# An antibody Fv against ribosomal protein bS20

The binder covers a stretch of helical surface and adjoining loop on small ribosomal subunit protein bS20 from Planctomycetota, where hydrophobic side chains lie among charged ones. No experiment backs these structures or outcomes; all are computed predictions.

Target: MPNSKSAEKRVRQNKKQNAVNNHRKRLIKEGTRQFMNAVLEGDVVKAELQLRSATAILDRVAGKRTIHPNTAARRKSLLARKLNALRSPTANVVVTKPGKSKAKASKTA

Starting Fv: VH: QVQLQQPGAELVKPGASVRLSCKASGYPSTSASMYWVRQRPGQGLQSIGGILIKTGTANFNERFKTKATLTVDKSSSIAYLQLNSLTSEDSAVYYCTRLEVIPGLIIEEYWGQGTLVTVSA VL: DIQMTQTTSSLSASLGDRVTISCRASQDIIDFLNWYQQKPDGTVKLLIYYADNLQSGVSSRFSGSGSGTDYSLTIKNLEQEDIATYFCQQAFTGPRTFGGGTKLEIK

Structure prediction before any mutation:
Amino acid sequence: MPNSKSAEKRVRQNKKQNAVNNHRKRLIKEGTRQFMNAVLEGDVVKAELQLRSATAILDRVAGKRTIHPNTAARRKSLLARKLNALRSPTANVVVTKPGKSKAKASKTA
Amino acid sequence: QVQLQQPGAELVKPGASVRLSCKASGYPSTSASMYWVRQRPGQGLQSIGGILIKTGTANFNERFKTKATLTVDKSSSIAYLQLNSLTSEDSAVYYCTRLEVIPGLIIEEYWGQGTLVTVSA
Amino acid sequence: DIQMTQTTSSLSASLGDRVTISCRASQDIIDFLNWYQQKPDGTVKLLIYYADNLQSGVSSRFSGSGSGTDYSLTIKNLEQEDIATYFCQQAFTGPRTFGGGTKLEIK
């Protein structure tokens, strides 16, 4: 049983804070997954929109100290690099002619 | 339901090239990615690379950057893996896989049955 | 390329056991980690995607956890059909890469 009013209050405060932190982490997860789904679809416009949303979530949650600001910065950088890779695939596109050998298709190296 | 069809086997000589096909059927999505994975006898799974169907963007494992080429023929729904300068170390089963994203953050991944490539003199 | 490490190459356990297989990435992969099962006949099946999402048709005895660089697959109430090799795979950036695999045997 609870030992004192202070101990009971501390338990209630810990449960409330844990629930808030878990909700914030879930928002980050969902935003990041929506961005990566757009990348997997190859949809640059959707991926750009979703990156802005995921970035805003990371910044907001870091501002509330649920995650460290350095963690948020690193994750934003990683996601931005993923979007940049999606934007430059035309420089790496192999000609879609059937039967083309690697020797013929690899002229860009 | 998407199905991936691969030829069962290919026999090639050292130094030669081979082109492996992977045909998607069953109303495959146009917003998908294809991946190629090899497995040498008694070894683990080795990713070769992948290609986004919509854009034609390809990425390769560093080990395969000069050995492999990926292409897609959107009209026939066939993906191709070209392997060059084959050695006995390239003897393996080669799987194609297809990943499709479905609304609601659901991933569906399909695997071909694999093509056994044998490199021998 | 991102390196994926499964330090345990084989694992023996008894029926009904709870086992945990570990996987470490050489950099933060932001939960873009998959778990695969390869049966002795060579067939491969996706079990878990996005680190903790159970694939449709996969037993709820399987679960995934972890974040950042450290991830785990847990199998509870181990059954005979769980004899397989288990691979993690990062699907975040660069070419996808697999861990070396962990072979699970029933003793």
């Amino acid at each position: 049983m609870p030992n004192s009013k202070s101990a009971e209050k501390r338990v209630r405060q810990n449960k409330k804070q844990n629930a808030v932190n878990n909700h914030r982490k879930r928002l980050i997860k969902e935003g990041t997954r929506q961005f990566m789904n757009a990348v997997l679809e190859g949809d640059v416009v959707k991926a750009e929109l979703q990156l802005r949303s995921a970035t805003a979530i990371l910044d907001r949650v870091a501002g509330k100290r649920t995650i460290h600001p350095n963690t948020a910065a690193r994750r934003k950088s990683l996601l931005a690099r993923k979007l940049n890779a999606l934007r430059s695939p035309t420089a790496n596109v192999v000609v879609t002619k059937p039967g083309k050998s690697k020797a013929k298709a690899s002229k860009t190296a | 339901q998407v199905q991936l069809q691969q030829p069962g086997a290919e026999l090639v000589k050292p130094g030669a090239s081979v082109r492996l096909s992977c045909k998607a059927s069953g109303y495959p999505s146009t917003s998908a990615s294809m991946y190629w994975v090899r497995q040498r006898p008694g070894q683990g799974l080795q990713s070769i690379g992948g290609i986004l169907i919509k854009t034609g963007t390809a990425n390769f494992n560093e080990r395969f950057k000069t050995k492999a080429t990926l292409t897609v023929d959107k009209s026939s729904s066939i993906a191709y893996l070209q392997l060059n300068s084959l050695t006995s170390e390239d003897s393996a089963v080669y799987y194609c896989t297809r990943l499709e994203v479905i609304p609601g953050l659901i991933i569906e991944e399909y695997w071909g049955q694999g093509t056994l490539v044998t490199v021998s003199a | 390329d991102i390196q994926m490490t499964q330090t345990t190459s084989s694992l023996s356990a008894s029926l009904g056991d709870r086992v945990t297989i570990s996987c470490r990435a050489s950099q933060d992969i932001i939960d873009f980690l998959n778990w695969y099962q390869q049966k002795p006949d060579g067939t491969v099946k996706l079990l878990i995607y996005y680190a903790d999402n159970l694939q449709s048709g996969v037993s709820s005895r399987f679960s995934g956890s972890g974040s950042g660089t450290d991830y785990s697959l847990t199998i509870k109430n181990l059954e005979q059909e769980d004899i397989a090799t288990y691979f993690c795979q990062q699907a975040f950036t660069g070419p996808r890469t697999f861990g070396g695999g962990t072979k699970l045997e029933i003793k």

Binder residues are marked HC (heavy chain) or LC (light chain), and unmarked residues are the target's. Numbering is sequential along each chain. Each design modifies the running best, initially the starting Fv, and is compared with it.

## The light chain and the helices

Design 1. Is binding impaired by LC I30→Y/LC F32→Y/LC F92→I?

Result: Yes, predicted binding is severely impaired. Beforehand, LC I30 rests against R75, L78 and L79, LC F32 against T32 and M36, and LC F92 against L78. The variant has no reliable pose. Two polar hydroxyls and a lost ring may suit this largely greasy patch poorly, but no change can be blamed individually.

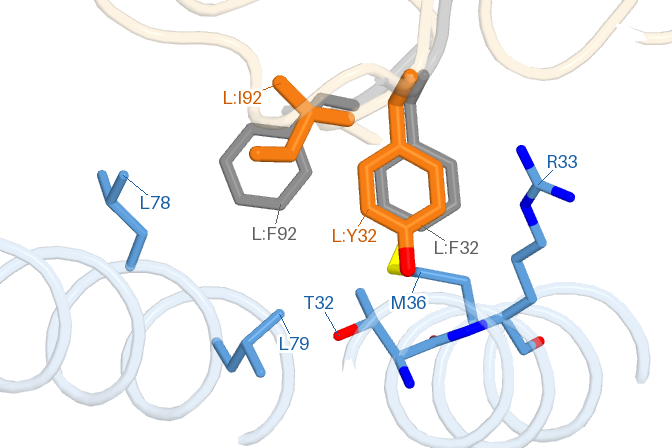
LC F32→Y/LC F92→I, overlaid on the earlier pose near T32, M36 and L78, with old side chains gray, new ones orange and target residues blue. Throughout, dashed lines are the polar contacts of just the one model drawn; the text goes by what most predictions agree on, which may be fewer bonds.

Design 2. Does HC S31→K/LC D28→Q/LC F92→M leave binding unchanged?

Result: No, predicted binding drops sharply, again without a trustworthy pose. Neutral glutamine cannot reproduce the salt bridges from LC D28 to R74 and R75, a plausible cause. However, the LC F92 ring also goes, and HC S31, beside E41, becomes much longer.

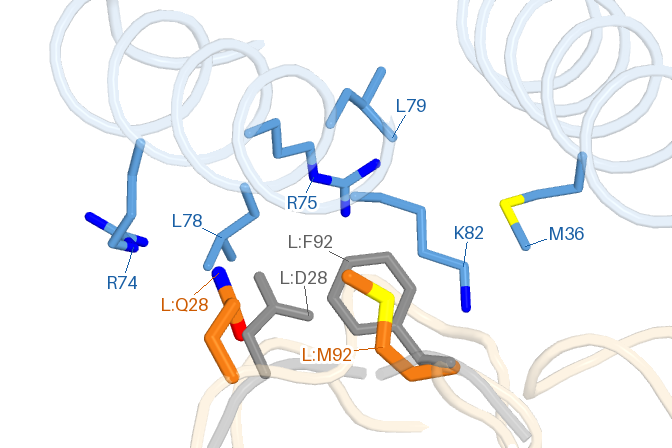
LC F92→M/LC D28→Q with R74, R75, L78 and K82.

## CDR-H2 and the target's tail

Design 3. Is HC T57→R/LC I30→M/LC T93→D a gain, a loss or a wash?

Result: A predicted gain, and the new running best. As the pose shifts, HC R57 trades packing on P89 for a hydrogen bond to the S88 backbone. LC M30 keeps R75 and L79 and exchanges L78 for T32. LC D93 forms a salt bridge with K82, which threonine only grazes. Both new polar pairings probably help, though neither is tested alone.

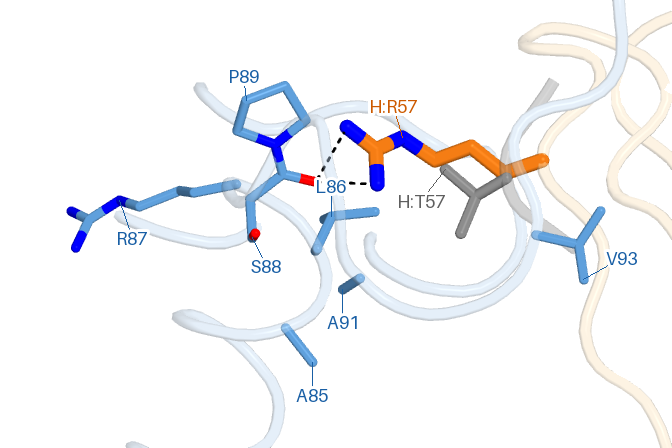
HC T57→R beside S88 and P89.

Design 4. Is HC A58→I/HC I107→L/LC F32→I favourable or unfavourable for binding?

Result: Favourable in the prediction, so this becomes the running best. In a shifted pose, HC I58 reaches V94, and HC L107 in CDR-H3 gains a steady contact with L40. LC I32 keeps M36 but gives up T32 and R33. The added hydrophobic packing may outweigh the lost ring.

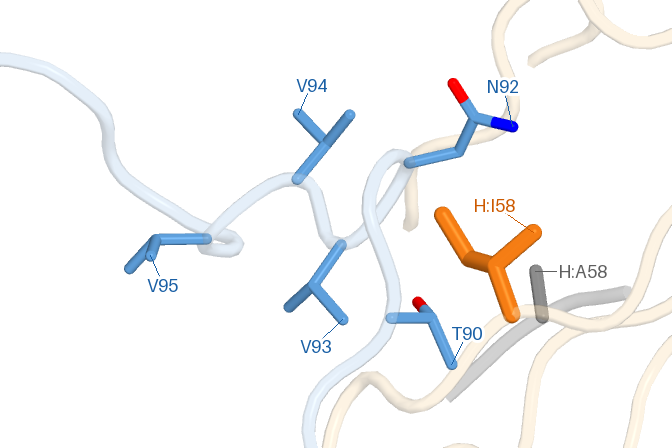
HC A58→I near N92, V93 and V94.

Design 5. Is binding impaired by HC R57→N/HC L105→Y?

Result: No, predicted binding is preserved, and design 4 stays. Arginine's hydrogen bonds to the backbone of A85, L86 and S88 give way to asparagine resting on P89. HC Y105 keeps Q34 and adds N37 and K46, so losses and gains may cancel.

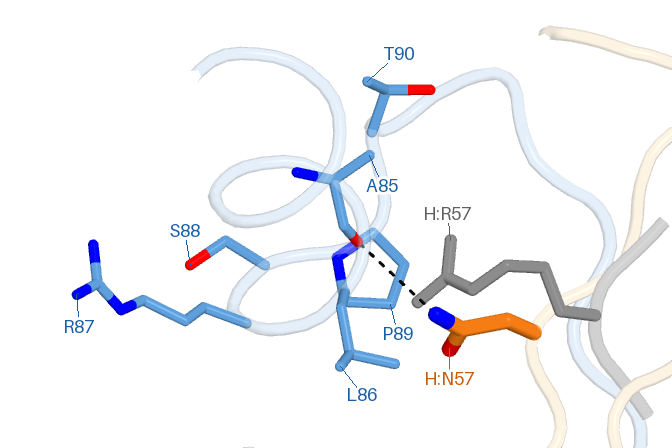
HC R57→N alongside A85, L86, S88 and P89.

## Around M36, L40 and E41

Design 6. Does HC Y35→V/LC A91→W leave binding unchanged?

Result: Yes, as modelled, so design 4 remains. Tryptophan in CDR-L3 covers M36 and L40, whereas alanine merely brushes M36. But HC V35 loses a faint L40 contact, the pose shifts, and HC I58 leaves V94, perhaps offsetting that packing.

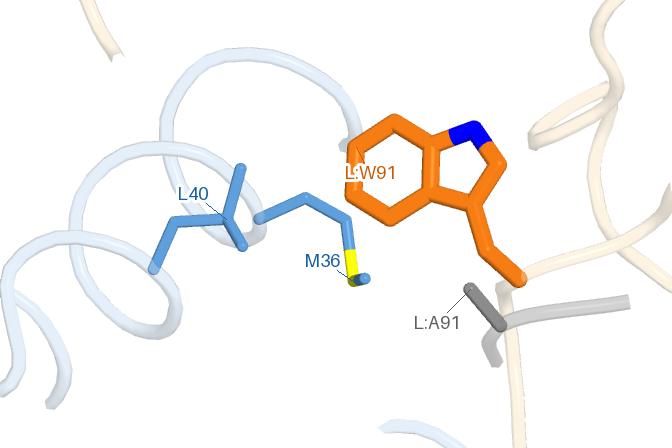
LC A91→W with M36 and L40.

Design 7. Gain, loss or wash for HC A32→T/HC K54→R/HC T55→N?

Result: A predicted wash, and nothing is kept. Previously marginal CDR-H2 contacts firm up: HC R54 bonds to the E41 backbone and pairs with D43, while HC N55 bonds to the G42 backbone. HC T32, like alanine, makes no steady contact. These bonds may simply replace bonds to water.

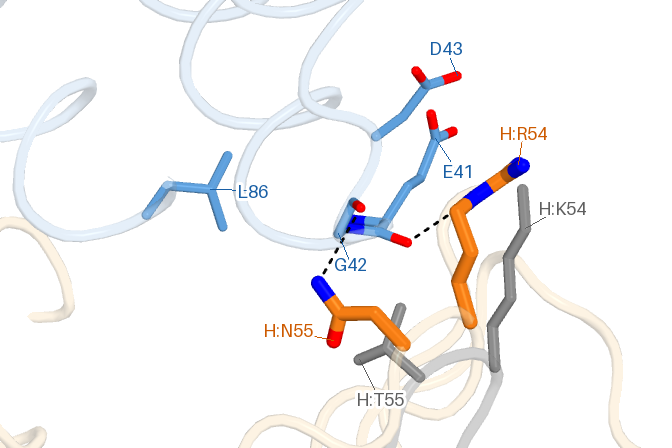
HC K54→R/HC T55→N near E41, G42 and D43.

Design 8. Does LC D31→G/LC A91→I count as favourable or unfavourable?

Result: Favourable by prediction, making it the running best. Glycine gives up a salt bridge with K29, and LC I91 only skims M36 and L40, where alanine skims M36. HC R57 also loses its L86 bond, and LC F92 leaves L79. The contacts do not explain the improvement.

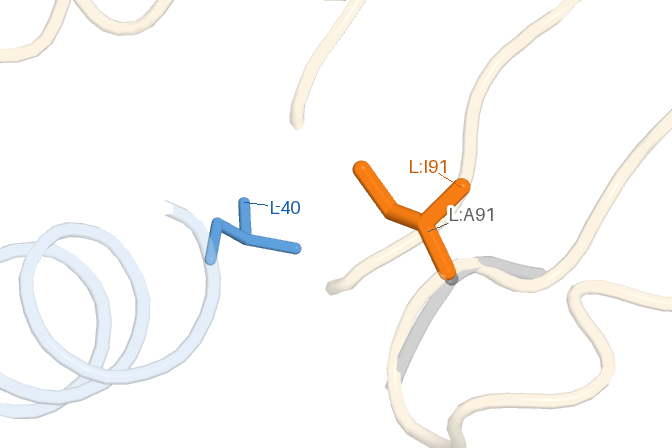
LC A91→I next to L40.

Design 9. Is binding impaired by HC R57→Y/LC I91→K?

Result: Yes, heavily in the model, and design 8 stays. The pose shifts: HC Y57 lies on L40 and E41, abandoning the A85 and S88 backbone, while LC K91 reaches D43 and K46. Two R33 contacts disappear. Since design 5 tolerates losing the arginine, a charge beside hydrophobic M36 and L40 is a reasonable suspect, though tyrosine may contribute.

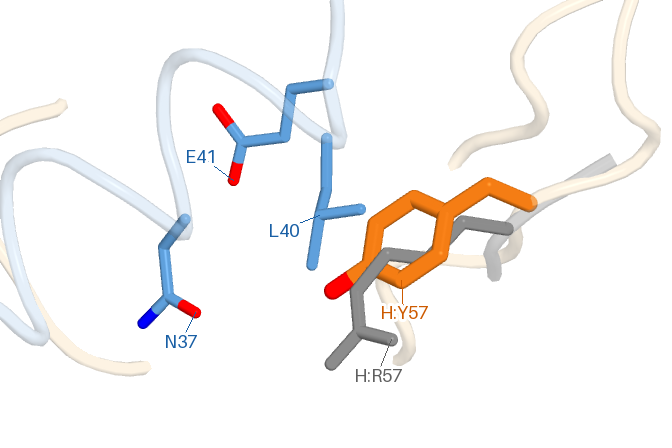
HC R57→Y near N37, L40 and E41, with the old binder overlaid on the new pose.

## CDR-H2 and the surrounding loops

Design 10. Does HC L52→Y/HC K54→N/HC L105→H leave binding unchanged?

Result: Yes, the prediction is about level, so design 8 remains. In a shifted pose, HC Y52 turns glancing contacts into a V39 backbone bond and packing on E41, G42 and L86. Possibly balancing this, HC N54 loses the E41 salt bridge and HC H105 leaves R33 and Q34.

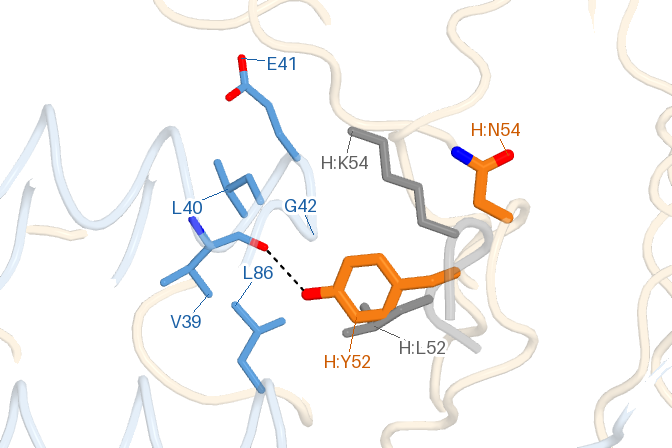
HC L52→Y/HC K54→N around V39, E41, G42 and L86.

Design 11. Is HC L52→T/HC G56→L/HC R57→K a gain, a loss or a wash?

Result: A computed wash, not carried forward. HC T52 touches the target as lightly as leucine, and HC L56 finds V95. HC K57 bonds to the backbone of L86 and S88 rather than A85 and S88, suggesting that either long, basic donor can serve.

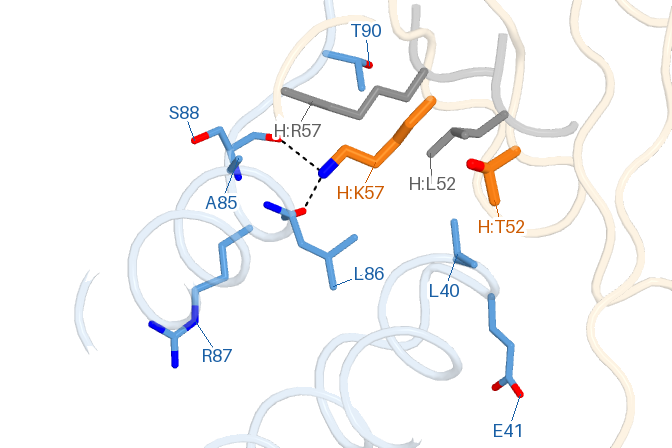
HC R57→K/HC L52→T with L40, A85, L86 and S88.

Design 12. Is HC G56→D/HC I58→V/LC D52→Y favourable or unfavourable?

Result: Strongly unfavourable in the prediction, so design 8 stays. The Fv adopts a different pose, with none of the three new residues in steady contact. HC I58's packing on N92 is gone, as are the salt bridges from LC D52 in CDR-L2 to K29 and R33. Losing that acid is the likeliest cause, but it is not isolated.

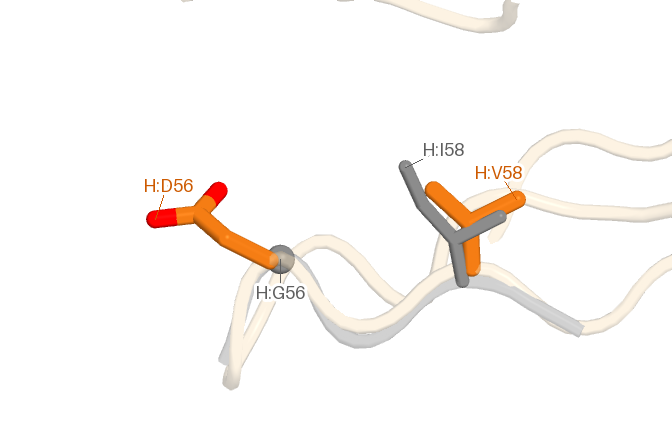
HC I58→V/HC G56→D, with the old binder overlaid on the new pose and no target residue near enough to draw.

Design 13. Is binding impaired by HC L99→I/LC F92→H?

Result: Yes, it is expected to be far weaker, and the changes are dropped. The Fv docks differently: HC position 99 moves from L40 to V45, and LC position 92 from M36 and K82 to Q34 and Q50. A more polar ring or a branch nearer the backbone could disturb the original hydrophobic fit.

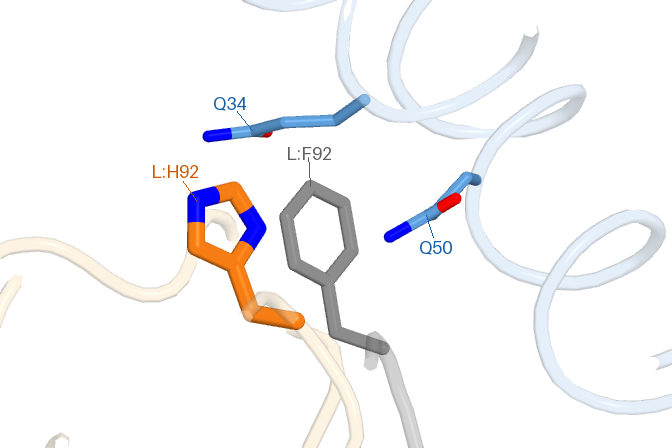
LC F92→H by Q34 and Q50, with the old binder overlaid on the new pose.

Design 14. Does HC I53→M/HC G56→L/LC R96→G leave binding unchanged?

Result: Yes, essentially, in the model, and design 8 remains. Neither side chain at HC position 53 engages the target, HC L56 meets V93, and LC G96 loses only a slight brush with L40. These positions seem peripheral.

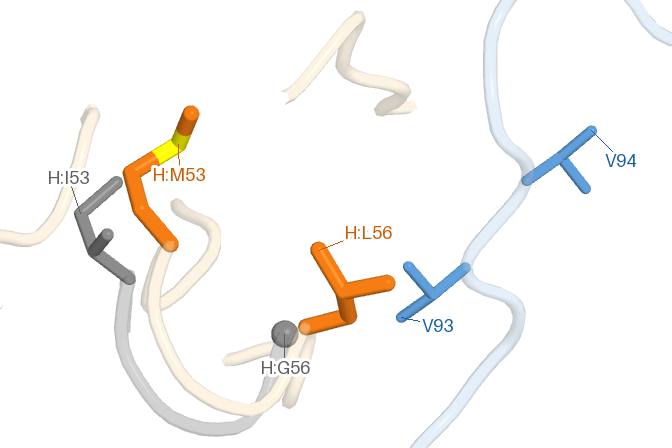
HC G56→L/HC I53→M near V93 and V94.

Design 15. Gain, loss or wash for HC T30→D/HC K54→R/HC G56→L?

Result: A predicted wash, leaving the running best in place. With a shift in pose, HC D30 grazes E41, and HC R54 replaces lysine's E41 salt bridge with a backbone bond. HC L56 finds no steady partner, suggesting that its earlier contacts with the tail are incidental.

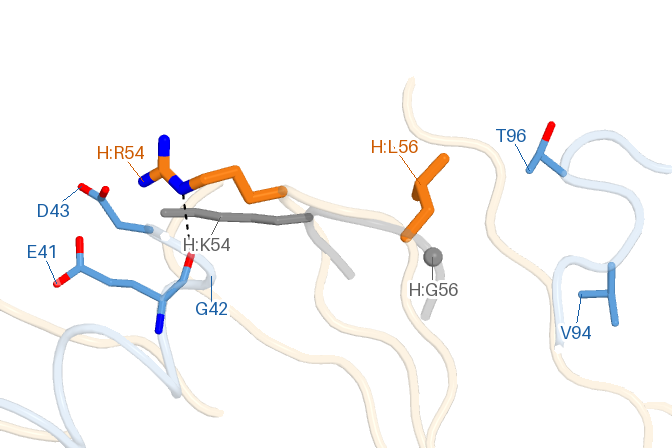
HC K54→R/HC G56→L near E41, G42 and V94.

## The whole interface

Design 8 is the overall best, with a confidently modelled interface and predicted binding far better than the start. It carries HC T57→R/HC A58→I/HC I107→L and LC I30→M/LC D31→G/LC F32→I/LC A91→I/LC T93→D.

Final Fv: VH: QVQLQQPGAELVKPGASVRLSCKASGYPSTSASMYWVRQRPGQGLQSIGGILIKTGRINFNERFKTKATLTVDKSSSIAYLQLNSLTSEDSAVYYCTRLEVIPGLILEEYWGQGTLVTVSA VL: DIQMTQTTSSLSASLGDRVTISCRASQDIMGILNWYQQKPDGTVKLLIYYADNLQSGVSSRFSGSGSGTDYSLTIKNLEQEDIATYFCQQIFDGPRTFGGGTKLEIK

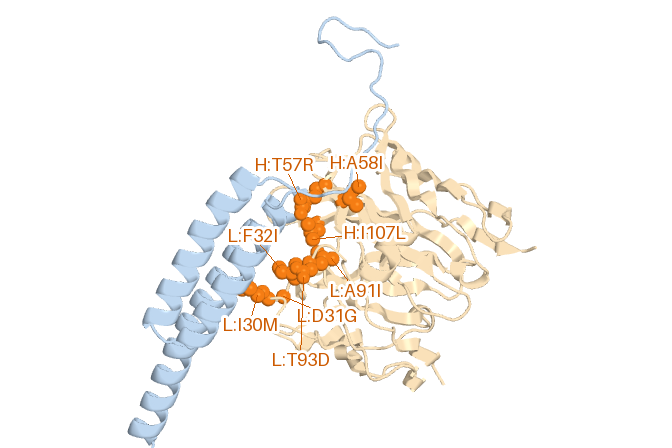
The final complex, target pale blue and binder pale orange, with side chains that differ from the start as orange spheres.

The predictions favour a hydrophobic centre: HC L99, HC V101 and HC L107 on L40, LC I32 and LC F92 on M36, and LC M30 on T32 and L79. LC Y50 adds packing and a hydrogen bond to N37. Around this centre they favour acids facing the target's bases: LC D28 with R74 and R75, LC D52 with K29 and R33, and LC D93 with K82. A long donor at HC position 57 suits the backbone around S88 but appears replaceable, and extra CDR-H2 contacts near E41 bring no clear benefit.

The models argue against removing LC D28 or LC D52, replacing LC F92, or putting lysine at LC position 91. Each accompanies a large predicted loss, though always alongside other changes.